The nanobody in this study covered a patch on a bacterial RapZ C-terminal domain-containing protein, made up of a stretch of beta strand, the loops at either end of it and a few helix side chains nearby. Much of that surface was nonpolar, with some charged residues along its border.

The target sequence was MNVKILSFGFKNGIPPEADLVLDVRFMPNPYYEPQLRPLDGRDPAVSAFVLDRPEARAFLDQTLGYLGFLVPWHESGGRLQLTVALGCTGGRHRSVAVAEALHRRLLGEGWKAHLSHRDLS

The nanobody started out as QVQLQESGGGLVQAGGSLRLSCAASGSNLGIYDDGWYRQAPGKQRELLASIDSGGRLDYADSVKDRFTISRDNAKNTVYLQINSLKPEDTAVYYCNSLRSLGPGIVLPYWGQGTQVTVSS

Predicted structure:
Amino acid sequence: MNVKILSFGFKNGIPPEADLVLDVRFMPNPYYEPQLRPLDGRDPAVSAFVLDRPEARAFLDQTLGYLGFLVPWHESGGRLQLTVALGCTGGRHRSVAVAEALHRRLLGEGWKAHLSHRDLS
Amino acid sequence: QVQLQESGGGLVQAGGSLRLSCAASGSNLGIYDDGWYRQAPGKQRELLASIDSGGRLDYADSVKDRFTISRDNAKNTVYLQINSLKPEDTAVYYCNSLRSLGPGIVLPYWGQGTQVTVSS
């Protein structure tokens, strides 16, 4: 089964194809850091700002644990894809950074995973 | 089982108004974000308006002067008042509600949609 990881901004609406939504607006917002504002969550400085925190590590660990439980049940039922959408306000910083990290963790554990950033230009 | 049912659509002349309703069953609205979207044929579904658990409102720039979202918790219903309608507003209008499963984990629920057709 493929796990589609999709980043988005809540200001641009929930993706209709999302099976599960992860709301990461609770994480610190790089937009208010002038040096980070023009960048996006693929940039190492933005990624570090968002992810180098205990709460971000705990969120990723818990999310992976939840998906590790959930995905095998869907796969045994014949499901071919599960779409996990990560959202922040604008869809450029936090959701992108977390989606990149989640995707890397899933690939590192041998999962079939695809990454897409809906609201990056 | 959460169900959302939209109503209030129909055929209306340009310049007219409609009030769309979204009645929820199986769960209460207002626990997380509730919102209205629309999808015209061949286009992506777009957010029009949302209302969060604290009652804060947000609108797409394209509609903020003409559309108003409201929620009646006693009736478990969210509304969209759509005024000064134009032919470009012709679409299926969808209600969306989010339900929390835990910190930062939510499930999206959608209604079946209600058709709005604006004649010139």
């Amino acid at each position: 089964m493929n796990v589609k990881i999709l980043s988005f901004g809540f200001k641009n609406g929930i993706p209709p194809e999302a099976d599960l939504v992860l709301d990461v607006r609770f994480m610190p917002n790089p937009y208010y850091e002038p040096q980070l504002r023009p960048l996006d969550g693929r940039d190492p400085a933005v990624s570090a700002f968002v992810l180098d925190r205990p709460e971000a590590r705990a969120f990723l660990d818990q999310t992976l644990g939840y998906l590790g439980f959930l995905v095998p049940w869907h796969e045994s039922g014949g499901r071919l894809q599960l779409t996990v959408a990560l959202g922040c306000t604008g869809g450029r910083h936090r959701s992108v950074a977390v989606a990149e990290a989640l995707h890397r963790r899933l690939l590192g554990e041998g999962w079939k995973a695809h990454l897409s950033h809906r609201d990056l230009s | 089982q959460v169900q959302l049912q939209e109503s209030g659509g129909g055929l209306v002349q340009a310049g007219g108004s409609l009030r769309l309703s979204c009645a929820a069953s199986g769960s209460n609205l207002g626990i997380y974000d509730d919102g209205w979207y629309r999808q015209a044929p061949g286009k992506q579904r777009e957010l029009l308006a949302s209302i969060d658990s604290g009652g804060r409102l947000d609108y797409a720039d394209s509609v903020k002067d003409r559309f108003t979202i409201s929620r009646d918790n006693a009736k478990n219903t969210v509304y969209l008042q759509i005024n000064s309608l134009k032919p470009e507003d012709t679409a299926v209008y969808y209600c969306n509600s989010l339900r929390s499963l835990g910190p930062g984990i939510v499930l999206p629920y959608w209604g079946q949609g209600t058709q709005v057709t604006v004649s010139s």

All structures here were computed, and every shift in binding was a prediction, not a measurement. Residues are numbered sequentially along each chain, without an antibody numbering scheme.

In the starting model, the binder's CDR3 loop ran alongside the target's strand. Binder G104 and V106 made backbone hydrogen bonds with target D23 and V21, while binder I105 rested on target L20 and L22, and binder V106 and P108 on V21. The target loop around G13, I14 and P16 was held by L98 of CDR3 and the framework residues Y37, R45, L47 and W110. From CDR1, Y32 hydrogen bonded to target D23, and D33 formed a salt bridge with target R25. Each mutant was built on the best design so far, the working design, and compared with it.

The first mutant combined Y32L, L98V and G104S, and came out far behind in the prediction. It had no reliable bound pose, so its contacts could not be read. Leucine lacks the hydroxyl that tyrosine offered target D23, valine has less reach toward target I14, and serine adds a side chain where the backbones paired. Any of these could have mattered, and the starting sequence stayed in place.

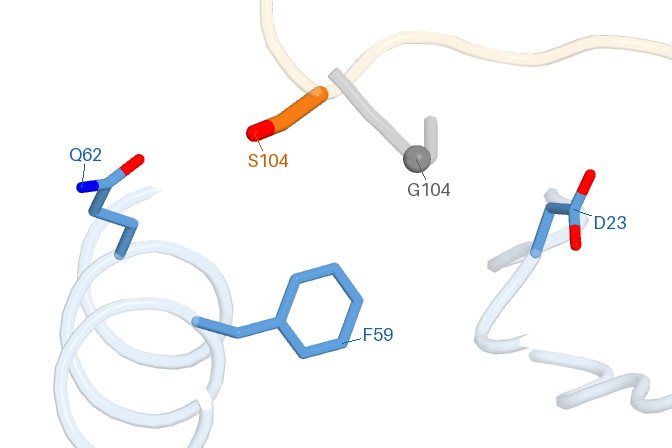
G104S laid onto the earlier design's pose near target D23, F59 and Q62, with the old side chain in gray, the new one in orange and target residues in blue. The close-ups each come from a single predicted structure, whose polar contacts are dashed; some don't hold up in repeat predictions, and the text doesn't count them.

V106A, in CDR3, was predicted to be helpful. Alanine kept the backbone hydrogen bond with target V21 but gave up valine's side-chain packing there. Meanwhile, binder L98 gained contact with V21, and binder P108 with target A18 and D19. The smaller side chain may have let its neighbors settle closer to the target. This mutant became the working design.

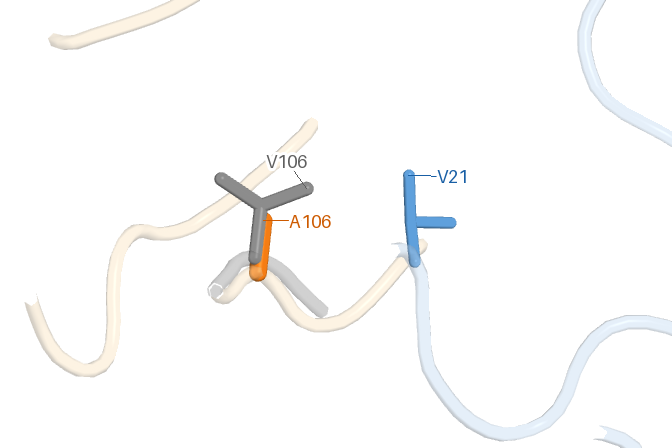
V106A beside target V21.

G104N was expected to reduce affinity. The backbone hydrogen bond to target D23 survived, and the asparagine added packing against target F26, so the contacts did not explain the setback. An extra contact was no guarantee of a better prediction, and the working design kept its glycine.

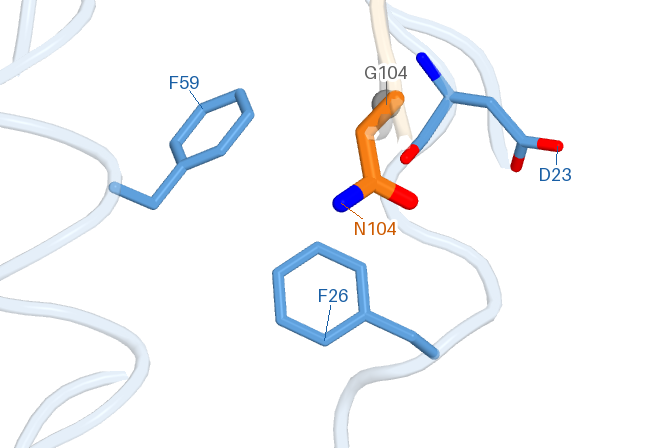
G104N with target D23, F26 and F59.

A mutant carrying D33E, D58E and G104N was expected to be a much weaker binder. The modelling could not place it on the target with confidence. Both acidic swaps preserved charge while lengthening the side chain, which might have disturbed the salt bridge from binder position 33 to target R25. Position 58, in CDR2, had made no lasting contact. With G104N also present, the blame could not be assigned, and the set was dropped.

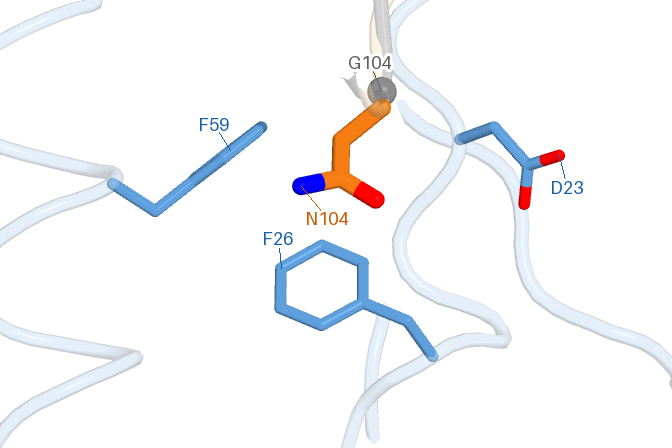
G104N superimposed on the earlier design's pose, near target D23, F26 and F59.

G104P came out behind the working design in the prediction. Proline kept a backbone hydrogen bond with target D23 and packed against D23, F26 and F59, but the adjacent binder residue, I105, lost touch with target L20. The rigid ring may have gained its own contacts at the cost of its neighbor's fit. It was not kept.

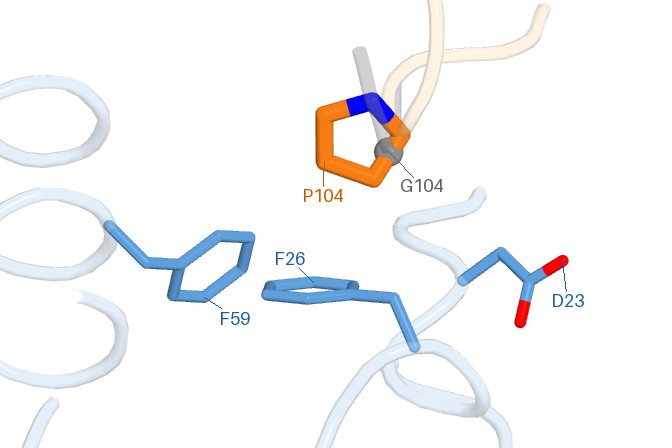
G104P among target D23, F26 and F59.

On its own, D58E was predicted to be harmless, with no real gain either. Neither aspartate nor glutamate held a steady contact with the target from this CDR2 position, so an extra methylene had little to affect. That made it an unlikely sole cause of the earlier triple mutant's decline. The working design retained D58.

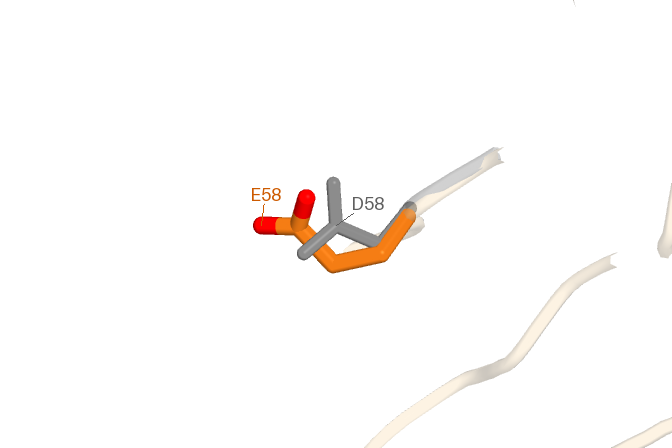
D58E, with no target residue close enough to be drawn.

Together, D33W, L98I and I105W were predicted to be very harmful. No dependable pose emerged. The mutations removed the charge that paired with target R25, moved the branch point of the side chain touching target I14 and V21, and put a large indole where isoleucine had fitted against target L20 and L22. Crowding was plausible but could not be separated from the other effects. None was carried forward.

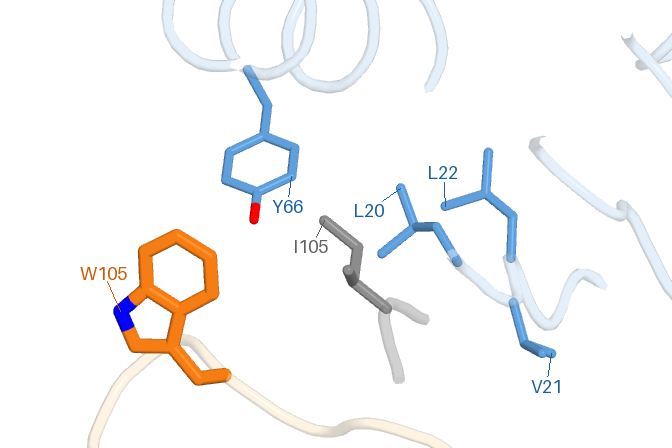
I105W overlaid on the earlier design's pose, with target L20, V21, L22 and Y66.

The combination of G30P, L57K and G104N was expected to enhance affinity. Neither position 30 in CDR1 nor position 57 in CDR2 contacted the target steadily, before or after. N104 kept the backbone pairing with target D23, added a hydrogen bond to that residue's backbone, and packed on D23 and F26. Elsewhere, binder L47 reached target N12 and binder I105 reached target Y66, while the salt bridge between binder D33 and target R25 disappeared.

Since G104N alone had been predicted to be harmful, the gain belonged to the combination. Proline might have stiffened CDR1, or lysine might have altered the binder's surface charge usefully, but neither was tested separately. All three mutations joined V106A in the working design.

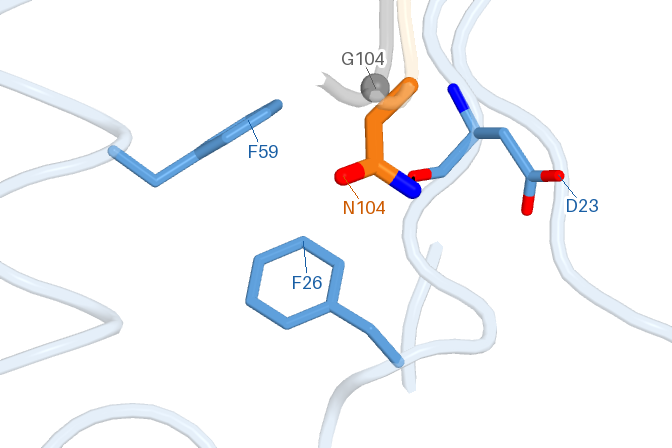
G104N next to target D23, F26 and F59.

With L101T, I105R and P108L, all in CDR3, the prediction fell far behind. The mutant had no convincing placement on the target. Binder L101 had only grazed target L20 and Y66, but I105 had sat against L20, L22 and Y66, a nonpolar setting poorly suited to arginine's charge. Replacing P108 also removed a rigid ring from target A18, D19 and V21. The individual costs were unknown, and the working design stood.

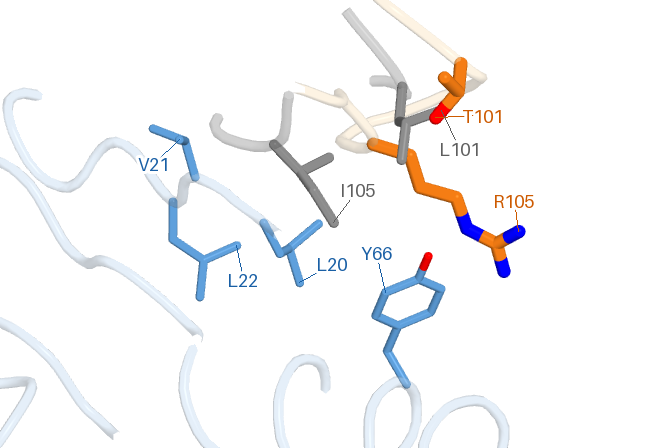
I105R and L101T placed on the earlier design's pose, near target L20, V21, L22 and Y66.

Y32E, L101W and N104S were expected to reduce affinity sharply. Glutamate replaced the tyrosine's hydrogen bond and packing at target D23 with a negative charge close to that aspartate, a likely source of repulsion. S104 touched target F26 and F59 but lost the hydrogen bonds to D23. Tryptophan found no steady contact where L101 had brushed the target, and binder I105 came away from target Y66. Several things deteriorated at once, and the mutant was set aside.

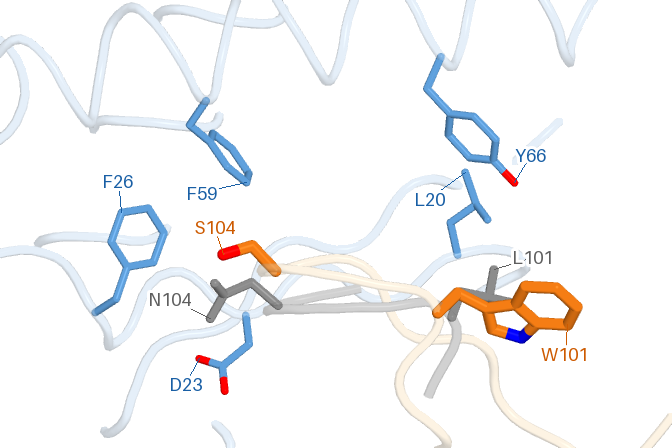
N104S and L101W with target L20, D23, F26, F59 and Y66.

The single mutation L98Y was predicted to be severely harmful. Leucine had packed on target I14 and V21, whereas the tyrosine mutant yielded no trustworthy pose. A longer, rigid ring with a polar tip probably could not fit the nonpolar space between the target's loop and strand. L98 stayed.

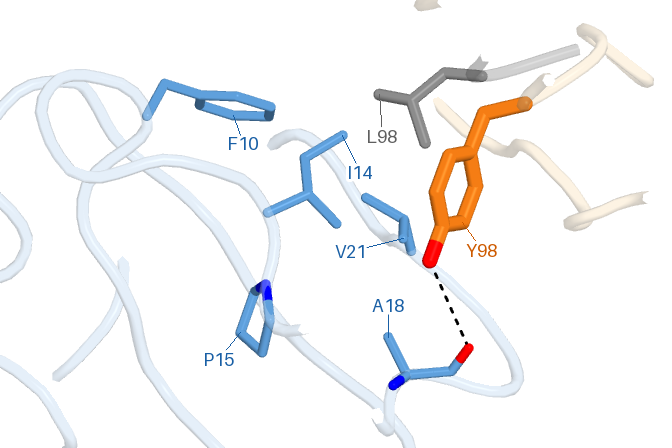
L98Y near target F10, I14, A18 and V21.

A mutant with A106F, L107H and P108E was expected to bind far more weakly. Its position on the target was left uncertain. Phenylalanine brought bulk to a site beside target V21 where shrinking the side chain had been predicted to help. Histidine made the lightly engaged position 107 more polar, and glutamate put a negative charge where proline had lain against target D19. Each was a plausible liability, and none was adopted.

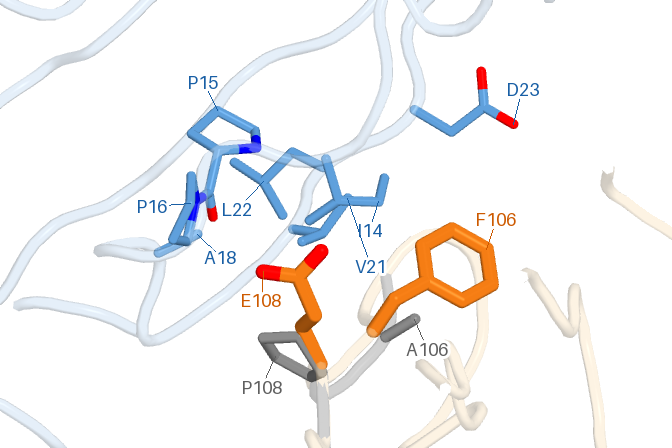
P108E and A106F mapped onto the earlier design's pose, with target I14, A18, V21 and D23.

L107D alone came out far behind in the prediction. Leucine had made only glancing contact with target D19 and L20, yet the mutant could not be confidently positioned. Aspartate may have been repelled by D19, or leucine may have helped support CDR3 itself. A residue with little contact was evidently not free to become anything, and L107 remained.

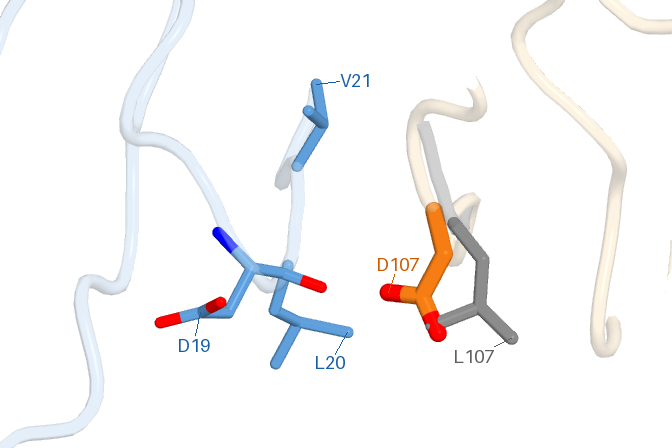
L107D laid over the earlier design's pose, beside target D19, L20 and V21.

Y32L, this time by itself, was expected to give a weaker binder. Tyrosine had both hydrogen bonded to target D23 and packed against it, while leucine made no lasting contact. Binder L98 also shifted from target I14 to F10. Together with the glutamate mutant, this suggested that position 32 benefited from a long side chain able to donate a hydrogen bond. The tyrosine was retained.

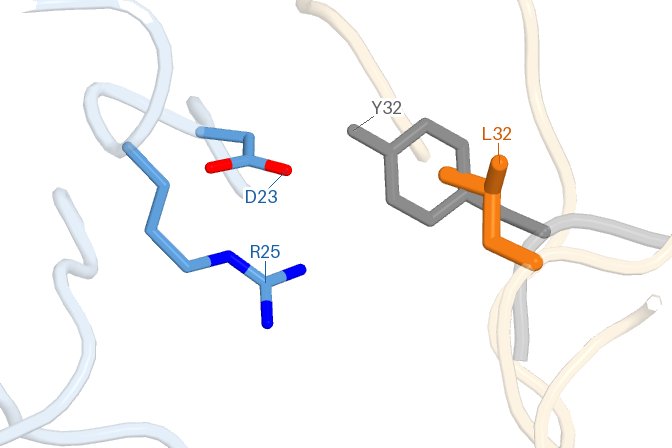
Y32L near target D23 and R25.

N96T, L98V and L101W were jointly predicted to do great harm. No well-defined pose was found. Binder N96 had just brushed target I14, and L101 had been similarly peripheral, while L98 had packed on both I14 and V21. A valine too short to span them was a reasonable suspect, though it was never tested alone. The working design was unchanged.

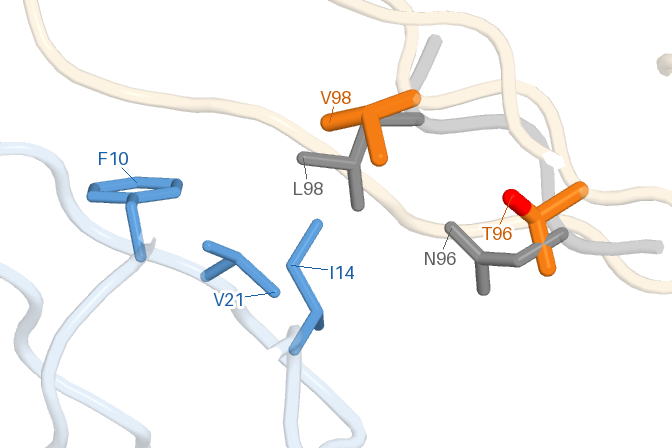
L98V and N96T with target F10, I14 and V21.

Combining Y32G, I105E and A106T was expected to reduce affinity greatly. Again the model offered no firm pose. Glycine removed the side chain that met target D23, glutamate brought charge to the patch of target L20, L22 and Y66, and threonine restored a valine-like branch beside target V21. Their effects could not be untangled, and all three were discarded.

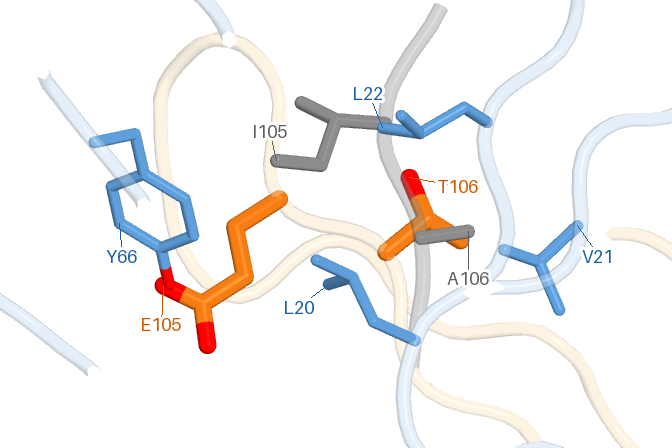
I105E and A106T set onto the earlier design's pose, near target L20, V21, L22 and Y66.

The mutant with L101H, N104Q and P108M landed far behind in the prediction. It too lacked a reliable pose. Glutamine's extra length might have carried its amide past the backbone of target D23, methionine lacked the rigidity of the proline at target A18, D19 and V21, and histidine put a polar ring near target L20 and Y66. No single cause could be picked out, and the mutant was not kept.

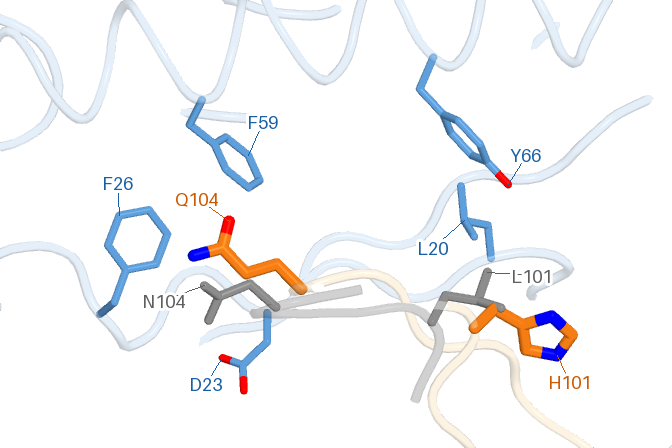
N104Q and L101H overlaid on the earlier design's pose, with target L20, D23, F26, F59 and Y66.

The best design overall carried G30P, L57K, G104N and V106A. It came out far ahead of the start in the prediction, with a confidently modelled interface.

Its sequence was QVQLQESGGGLVQAGGSLRLSCAASGSNLPIYDDGWYRQAPGKQRELLASIDSGGRKDYADSVKDRFTISRDNAKNTVYLQINSLKPEDTAVYYCNSLRSLGPNIALPYWGQGTQVTVSS

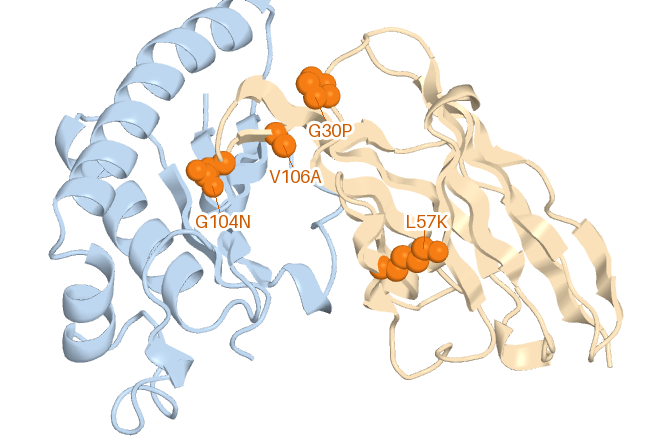
The whole final complex, with the target in pale blue, the binder in pale orange and the side chains that differ from the start as orange spheres.

For this target, the predictions favored a CDR3 whose backbone paired with target V21 and D23 through binder positions 106 and 104. Small alanine was preferred over valine at 106, while asparagine at 104 came out ahead only in the company of P30 and K57. The favored design also had leucine at 98 against target I14 and V21, and tyrosine at 32 to hydrogen bond with target D23. It kept isoleucine at 105 on target L20, L22 and Y66, and proline at 108 on target A18, D19 and V21, although these two were only ever changed alongside other residues. Framework Y37, R45, L47 and W110 held the target loop from N12 to P16 and were never varied. The salt bridge to target R25 appeared dispensable in that design.

The predictions argued against tyrosine's bulk at binder position 98, proline at 104, leucine at 32 and aspartate at 107. Less directly, they disfavored other acidic residues near target D19 or D23, charged or oversized side chains at 105, and added bulk at 106.